The target was the KH domain of *Thermus thermophilus* polyribonucleotide nucleotidyltransferase.

Target sequence: PRILSLKVPVEKIGLVIGPGGKNVRALEELGVEVDIEEDGTVRIYSSDLNAALEAKKRIEDLTREAK

Starting antibody Fv, numbered sequentially along each chain: VH: EVQLVESGGGLVQPGGSLRLSCAASGFFFRTRYMNWVRQAPGKGLEWVGEIKKKSNSYTTHYAESVKGRFTISRDDSKNSLYLQMNSLKTEDTAVYYCARNRYYKYGDYSYNGGFDPWGQGTTVTVSS VL: DIVMTQTPLSLSVTPGQPASISCKSSQSLRYNPDNTLLNWVLQKPGQSPQRLIYEVSYRASGVPDRFSGSGSGTDFTLKISRVEAEDVGVYYCMQELKLTTFGQGTKLEIK

Folding the sequences together gives this model.
């Protein structure tokens, strides 16, 4: 299994979860499992590295700062 | 590949004690609330209790039927969940399951994914 | 404690026919506008329980789309559009709004 890790700003944890959990649910439909810690650490587990990289990219996109 | 494996079940007399273990693998155990659920022979599922995570001071809650007699604990360094059962009664006879809670919350947003996975269960028999 | 009441407690279905299971809670399971904390669990013969549906209507990974959940407040329904042999087992609703409680279970059998 592969474990990818990234840090998101704490104030943006809510964006990763989404209303009613929809964003976490969508990420997990890629076939990954997502763990989110209160300090903004996000871990992505998958036996498929490509699925894990896609999940990471989506989280980065969700939490990207505007210019 | 996420797995929970219970152990420690057996035969014990009323008034006795038994300690169950649940070994976790394939996920970051320390980030998750954990639960014990039991099932008496031929009966339905009965929640036993929960333990939260370190940031919640490992707070526990119990079903009234076991409060004062059962203690849930965890060792995050060993990825292990425990159930200490004291003053056992015949009505405590059951298969005991551990289950991971799929729960996240921040502010107004939460994901409430229920119990997943469940372990295979370990059998406790309390009889004379 | 929140009491969860399932009907029927036993259900015998001809393969290919629909099935419907009702679950009623003694109080609303709505936590907020986006979250209602009602789940469905399946225990197949000889197996441990498994997650089937969470938050009323969302299917767990690997659950066929012939399973659907619906409801709001205190009244919830699990439907199977066409029952198959592998669907036999006991179905439980459960709530997580307060300390977790389960319904009594509904045993699904093939006629």
């Amino acid at each position: 299994p592969r474990i990818l890790s990234l840090k998101v700003p704490v104030e943006k944890i809510g964006l990763v979860i989404g209303p009613g959990g929809k964003n976490v649910r969508a990420l997990e439909e890629l076939g990954v499992e997502v763990d989110i810690e209160e300090d903004g650490t996000v871990r992505i587990y998958s036996s498929d590295l490509n699925a894990a990289l896609e999940a990471k990219k989506r989280i980065e996109d969700l939490t990207r700062e505007a210019k | 590949e996420v797995q929970l494996v219970e152990s420690g079940g057996g035969l014990v007399q009323p008034g006795g004690s038994l300690r169950l273990s649940c070994a976790a693998s394939g996920f970051f155990f320390r980030t998750r609330y954990m639960n014990w659920v039991r099932q008496a022979p031929g009966k339905g599922l009965e929640w036993v209790g929960e333990i939260k995570k370190k940031s919640n001071s490992y707070t526990t809650h119990y079903a009234e039927s076991v409060k004062g007699r059962f203690t849930i604990s965890r060792d995050d360094s060993k990825n292990s969940l425990y159930l200490q059962m004291n003053s056992l009664k015949t009505e405590d006879t059951a298969v005991y399951y551990c289950a991971r809670n799929r729960y996240y919350k921040y502010g107004d947003y939460s994901y409430n994914g229920g119990f997943d996975p469940w372990g295979q269960g370990t059998t406790v028999t309390v009889s004379s | 404690d929140i009491v969860m009441t399932q009907t029927p407690l036993s259900l015998s279905v001809t393969p290919g026919q629909p099935a419907s299971i009702s679950c009623k809670s003694s109080q609303s399971l709505r936590y907020n506008p986006d979250n209602t904390l009602l789940n469905w669990v399946l225990q197949k013969p000889g197996q441990s329980p498994q997650r089937l549906i969470y938050e009323v209507s969302y299917r767990a990974s690997g659950v066929p789309d012939r399973f659907s959940g619906s409801g709001s407040g205190t009244d919830f329904t699990l439907k199977i559009s066409r029952v198959e042999a592998e669907d036999v087992g006991v179905y439980y609703c459960m709530q997580e709004l307060k300390l977790t409680t389960f319904g009594q279970g509904t045993k699904l059998e093939i006629k």

All structures and outcomes here come from computational predictions, not from measurements.

Candidate 1 changed VH Thr31 to Tyr in CDR-H1 and VL Tyr58 to Ile in CDR-L2. The original residues lay against target Glu37 and Arg25, respectively. Predicted binding was reduced. No reliable pose emerged to explain why.

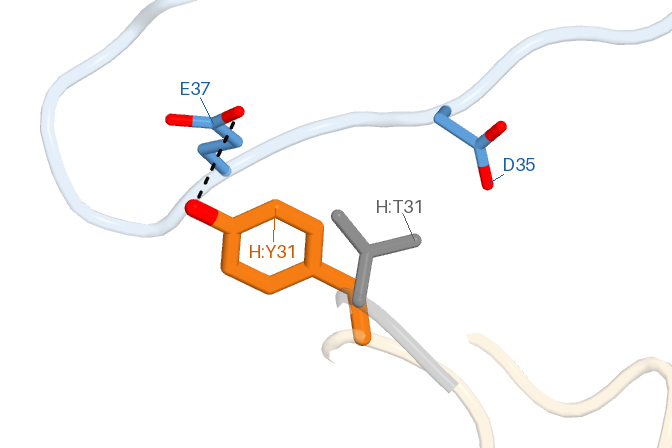
VH Thr31 to Tyr near target Asp35 and Glu37, with the old side chain gray, the new one orange and target residues blue. Throughout, dashed lines are the polar contacts of just the one model drawn; a bond that most other predictions lack is treated as absent in the text.

Candidate 2 changed VH Ser55, Tyr104 and Tyr106 to Arg, and VH Arg100 to Tyr. Ser55 had hydrogen-bonded to target Glu38, Arg100 had paired with target Glu33, and the CDR-H3 tyrosines had covered target Val10, Ile13, Ile17 and Val24. The set was predicted to be severely damaging. The pose was uncertain, but arginine plausibly suited that hydrophobic surface poorly.

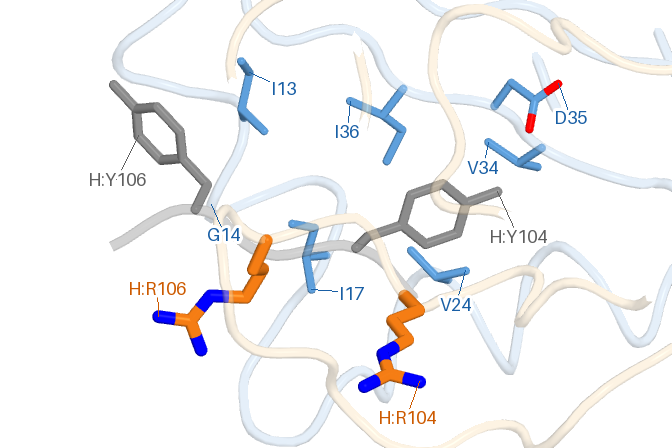
VH Tyr104 and Tyr106 to Arg, overlaid on the earlier pose near target Ile13, Ile17 and Val24.

Candidate 3 combined VH Phe28 to Asp, Lys53 to Glu and Tyr111 to Asn with VL Tyr58 to Val. These positions had contacted target Arg43, Glu38, the Gly21 to Glu28 stretch and Arg25, respectively. Expected affinity fell sharply. No dependable complex was modelled; charge reversal beside target Glu38 and lost aromatic packing may both have contributed.

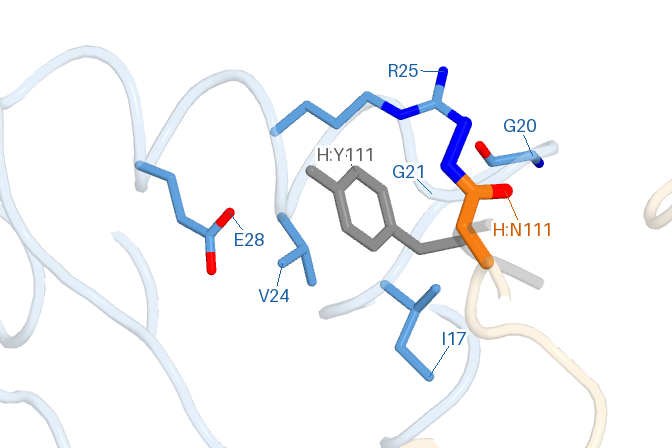
VH Tyr111 to Asn near target Gly21, Val24, Arg25 and Glu28.

Candidate 4 changed VH Tyr109 to Thr and VL Tyr58 to Gln. The former had covered target Gly14, Ile17, Gly18 and Pro19, the latter target Arg25. The pair was predicted to be deleterious. Its placement was unresolved, but threonine was probably too short to span that patch.

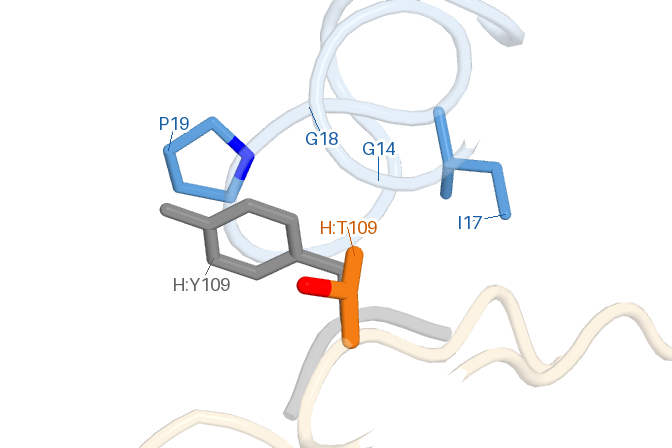
VH Tyr109 to Thr near target Gly14, Ile17, Gly18 and Pro19.

Candidate 5 changed VH Thr31 to Arg and Arg32 to Met, replacing packing against target Glu37 and a salt bridge to target Asp35. This was expected to reduce affinity. Arg31 took over the bridge while Met32 made little contact, and the bond from VH Ser55 to target Glu38 was among the losses elsewhere. Moving the charge apparently disturbed the wider fit.

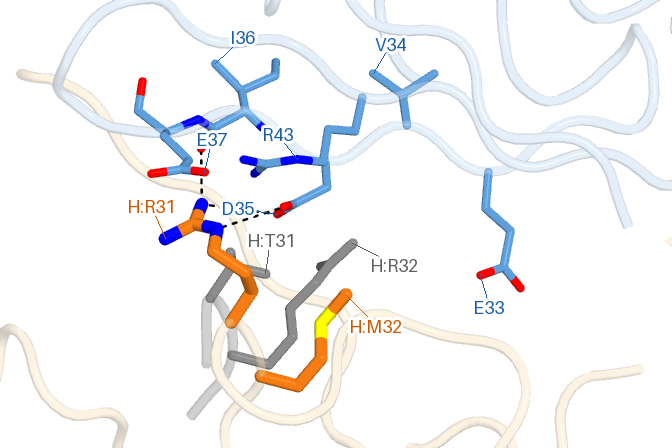
VH Thr31 to Arg and Arg32 to Met near target Asp35, Ile36 and Glu37.

Candidate 6, still built on the starting design, changed VH Phe28 to Thr and VL Tyr58 to Phe. The old rings had rested on target Arg43 and Arg25, respectively. Predicted binding improved, making this the best design so far. Thr28 hydrogen-bonded to target Tyr45 and, through its backbone, to target Asp35, while Phe58 retained its packing. The new bonds to the target's strands were a likely, though not isolated, cause.

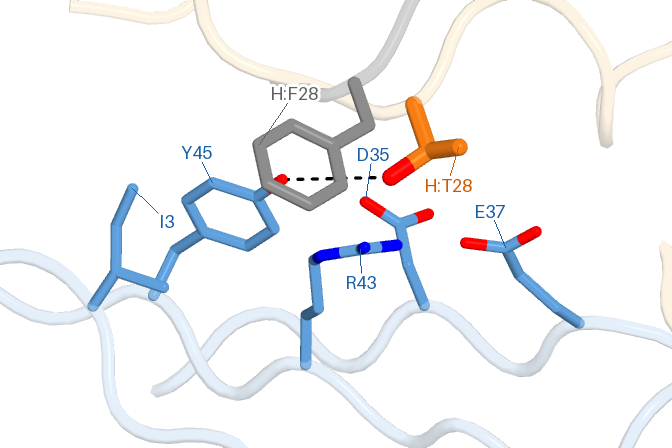
VH Phe28 to Thr near target Asp35, Arg43 and Tyr45.

Candidate 7 changed VH Tyr106 to His, VL Asp34 to Glu and VL Glu96 to Asn. Tyr106 had touched target Val10 and Ile13, Asp34 in CDR-L1 had touched target Gly20, and Glu96 had no stable partner. The edits were predicted to be advantageous and were carried forward. His106 kept a hydrogen bond to the target Val10 backbone and lay against target Ile13 and Gly14, while VL contacts were unchanged. The smaller ring may have fitted this helix better.

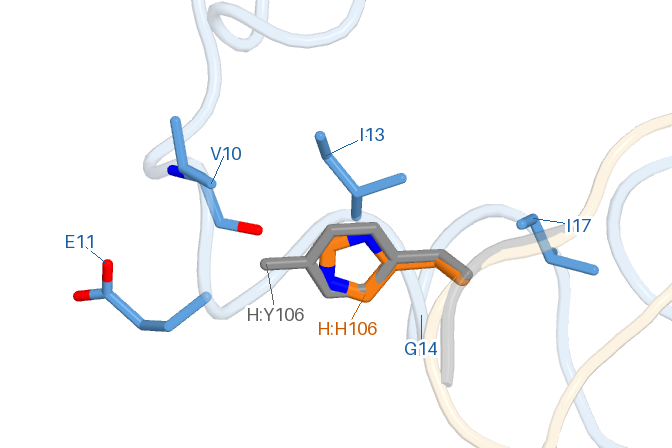
VH Tyr106 to His near target Val10, Ile13 and Gly14.

Candidate 8 changed VH Arg30 to His, Arg32 and Arg102 to Asn, and Tyr111 to Trp. The arginines had paired with target Glu37, Asp35, Glu28 and Glu33, and the tyrosine had hydrogen-bonded to target Glu28. Predicted binding was greatly reduced. No trustworthy pose resulted, but removing so much positive charge opposite an acidic surface was a plausible cause.

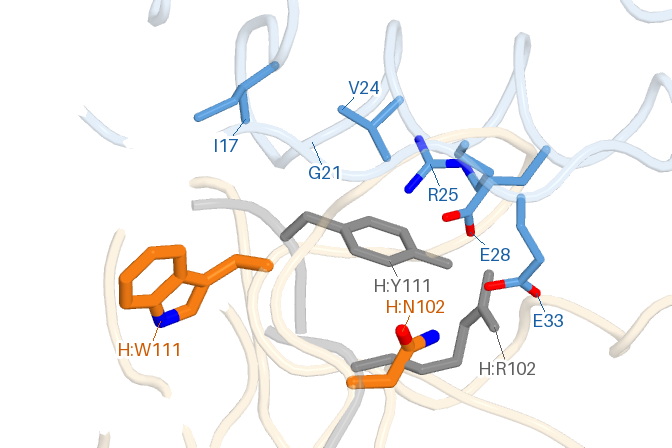
VH Tyr111 to Trp and Arg102 to Asn, overlaid on the earlier pose near target Arg25, Glu28 and Glu33.

Candidate 9 changed VH Thr28 to Tyr, VH Arg30 to Lys and VL Glu34 back to Asp. Thr28 had bonded to target Asp35 and Tyr45, Arg30 had paired with target Glu37, and Glu34 had touched target Gly20. The combination was predicted to be damaging. Tyr28 packed broadly without hydrogen bonds and Lys30 only grazed target Glu37, suggesting that packing could not replace these polar contacts.

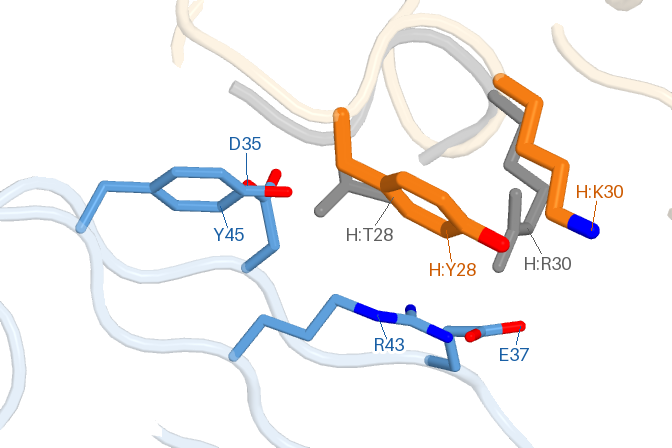
VH Thr28 to Tyr and Arg30 to Lys near target Asp35, Glu37, Arg43 and Tyr45.

Candidate 10 changed VH Phe27 to His, Thr28 to Trp and Arg100 to Asn. Phe27 had skimmed the target strands bonded by Thr28, and Arg100 had formed a salt bridge with target Glu33. Affinity was expected to fall. His27 and Asn100 found no stable partners and Trp28 made only marginal contact, so lost polar bonds probably contributed.

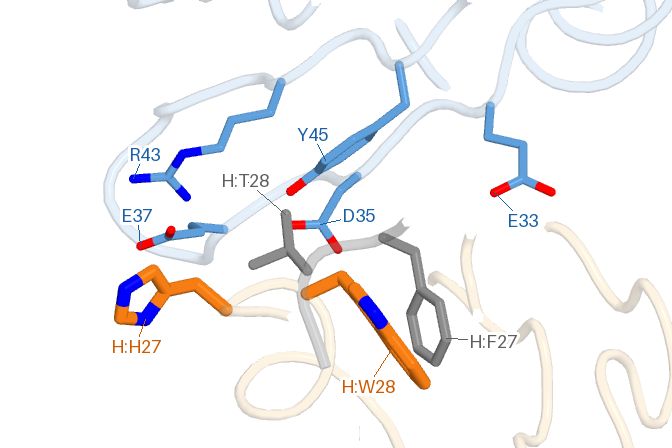
VH Thr28 to Trp and Phe27 to His near target Glu33, Asp35 and Tyr45.

Candidate 11 changed VH Asn56 to Asp, Arg102 to Val, Tyr103 to Arg and Lys105 to Glu. Only Arg102 had been firmly engaged, bridging to target Glu28 and Glu33. The set was predicted to be beneficial and became the best design so far. None of the new residues made substantial contact, although VH Phe27 now lay against target Glu33. The Arg102 bridges appeared dispensable, but the contacts did not clearly explain the gain.

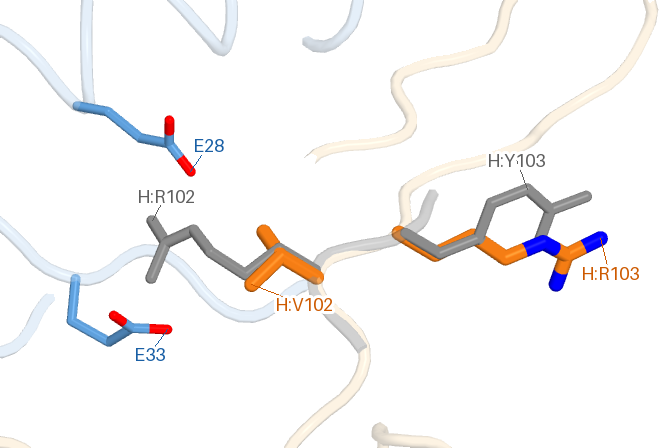
VH Arg102 to Val and Tyr103 to Arg with target Glu28 and Glu33.

Candidate 12 changed VH Tyr104 to Trp, VH Ser110 to Gln and VL Glu34 to Leu. Tyr104 had nestled among target Ile17, Val24, Val34 and Ile36, and the others had bonded to the target backbone at Gly21 and Gly20. Predicted binding dropped steeply. The binder shifted, with Gln110 leaving target Gly21 and Leu34 reaching target Gly14 and Leu15. Added bulk may have prevented a close fit.

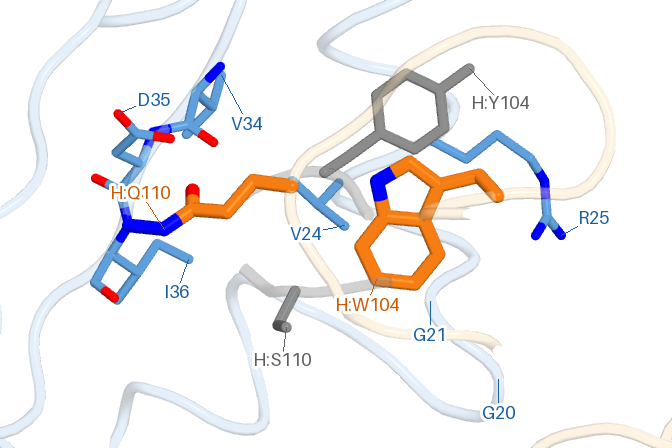
VH Tyr104 to Trp and Ser110 to Gln near target Gly21, Val24 and Val34, with the old binder overlaid on the new pose.

Candidate 13 changed VH Ser55 to Gly and Tyr104 to Arg, at the hydrogen bond to target Glu38 and the hydrophobic patch around target Ile17, respectively. The pair was predicted to be strongly deleterious. It could not be placed reliably; as in candidate 2, burying a charge was a likely liability.

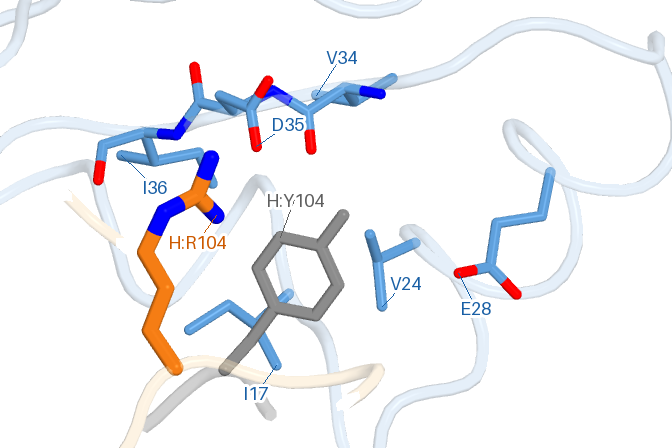
VH Tyr104 to Arg, overlaid on the earlier pose near target Ile17, Val24, Val34 and Ile36.

Candidate 14 changed VH Thr28, Thr31 and Tyr104 to Phe, and VL Phe58 to Leu. The threonines had contacted target Asp35, Tyr45 and Glu37, Tyr104 had bonded to the target Val34 backbone, and Phe58 had touched target Arg25. These edits were expected to reduce affinity greatly. All four new residues packed, but none formed hydrogen bonds, and salt bridges to target Glu37 and Glu38 disappeared. Bulky rings in CDR-H1 may have disrupted this polar network.

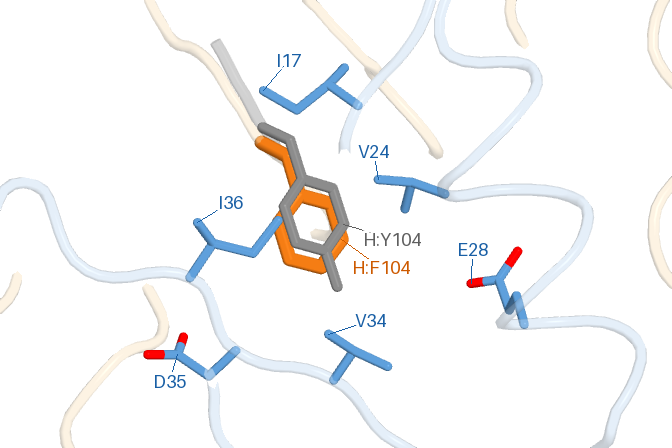
VH Tyr104 to Phe near target Ile17, Val24, Val34 and Ile36.

Candidate 15 changed VH Phe27 to Thr, VH Ser110 and Tyr111 to His, and VL Phe58 to Tyr. Phe27 had touched target Glu33, and the rest had gripped target Gly21 and the following helix. Predicted binding was much reduced. The binder adopted another pose in which neither histidine nor Tyr58 held the target, suggesting that this grip helped set its orientation.

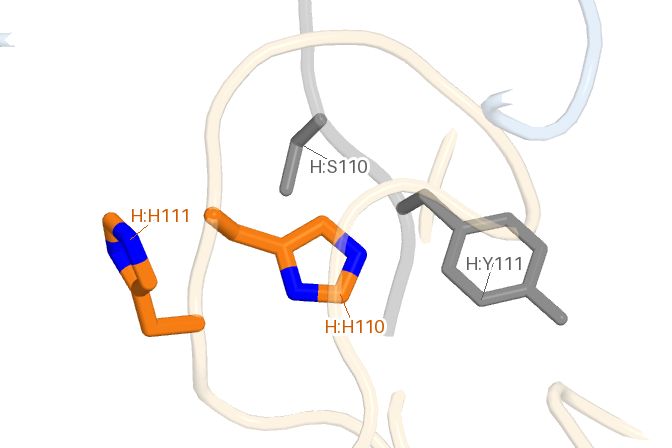
VH Tyr111 and Ser110 to His, with the old binder overlaid on the new pose and no target residue near enough to draw.

Candidate 16 changed VH Tyr104 to Ile, on the target's hydrophobic patch, and VL Phe58 to Gln, against target Arg25. The pair was predicted to be tolerated, with binding about unchanged, and was not carried forward. Ile104 still touched target Ile17 and Ile36 but lacked the backbone bond, while Gln58 added a hydrogen bond to target Arg25. Hydrophobic packing may have sufficed at VH 104, or the edits may have offset each other.

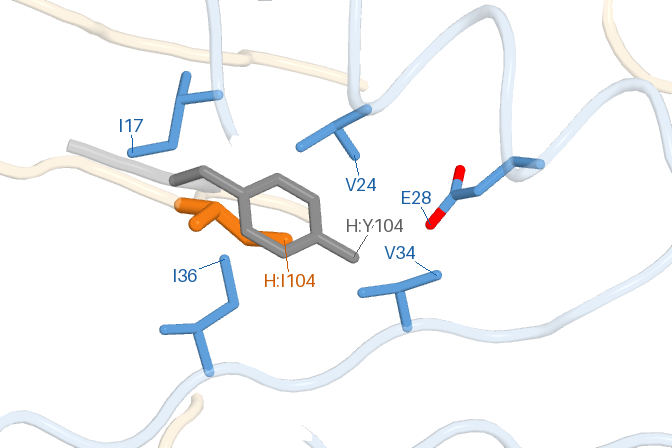
VH Tyr104 to Ile near target Ile17, Val24, Val34 and Ile36.

Candidate 17 changed VH Thr31 to Lys and VL Phe58 to Gln, whose original residues had lain against target Glu37 and Arg25. This was predicted to be highly damaging. No reliable pose was obtained. Because Gln58 had been tolerated in candidate 16, lysine was the likelier cause, perhaps being too long despite the nearby acidic residues.

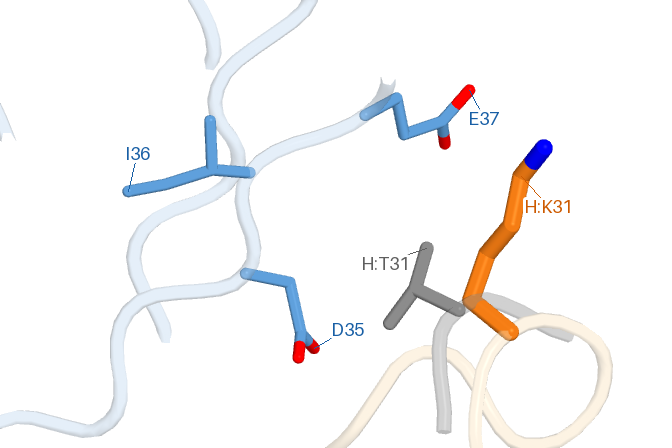
VH Thr31 to Lys near target Asp35, Ile36 and Glu37.

Candidate 11 was the best design overall, with predicted binding greatly improved over the start and a confidently modelled interface. It carried VH Thr28, Asp56, Val102, Arg103, Glu105 and His106, and VL Glu34, Phe58 and Asn96.

Final sequence: VH: EVQLVESGGGLVQPGGSLRLSCAASGFTFRTRYMNWVRQAPGKGLEWVGEIKKKSDSYTTHYAESVKGRFTISRDDSKNSLYLQMNSLKTEDTAVYYCARNVRYEHGDYSYNGGFDPWGQGTTVTVSS VL: DIVMTQTPLSLSVTPGQPASISCKSSQSLRYNPENTLLNWVLQKPGQSPQRLIYEVSFRASGVPDRFSGSGSGTDFTLKISRVEAEDVGVYYCMQNLKLTTFGQGTKLEIK

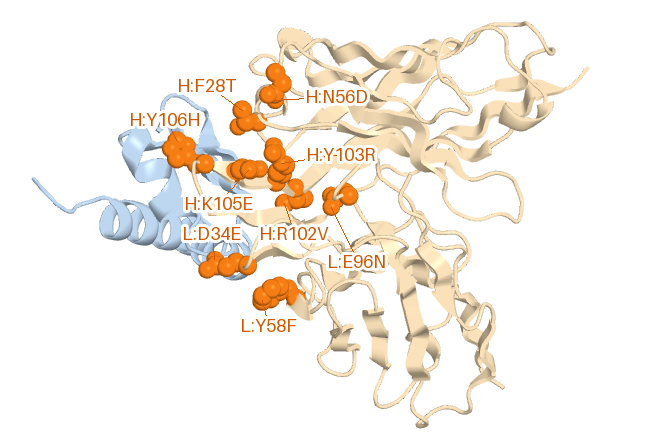
The final complex, with the target pale blue, the binder pale orange and side chains differing from the start as orange spheres.

Along the target's acidic stretch from Glu33 to Glu38, the predictions favored positive residues at VH 30, 32, 53 and 100, and small hydroxyl-bearing ones at VH 28, 31 and 55. On the target's helices and glycine-rich loop, they favored Tyr at VH 104 (Ile was tolerated alongside VL Gln58), His at VH 106 and Tyr at VH 109 and 111. VH Ser110 and VL Glu34 bonded to that loop's backbone, and VL Tyr54 and Phe58 covered target Arg25. Although edits were always combined, the predictions argued against large side chains at VH 28 and 31, Arg at VH 104, replacing VH 109 to 111, and removing several contacting arginines together.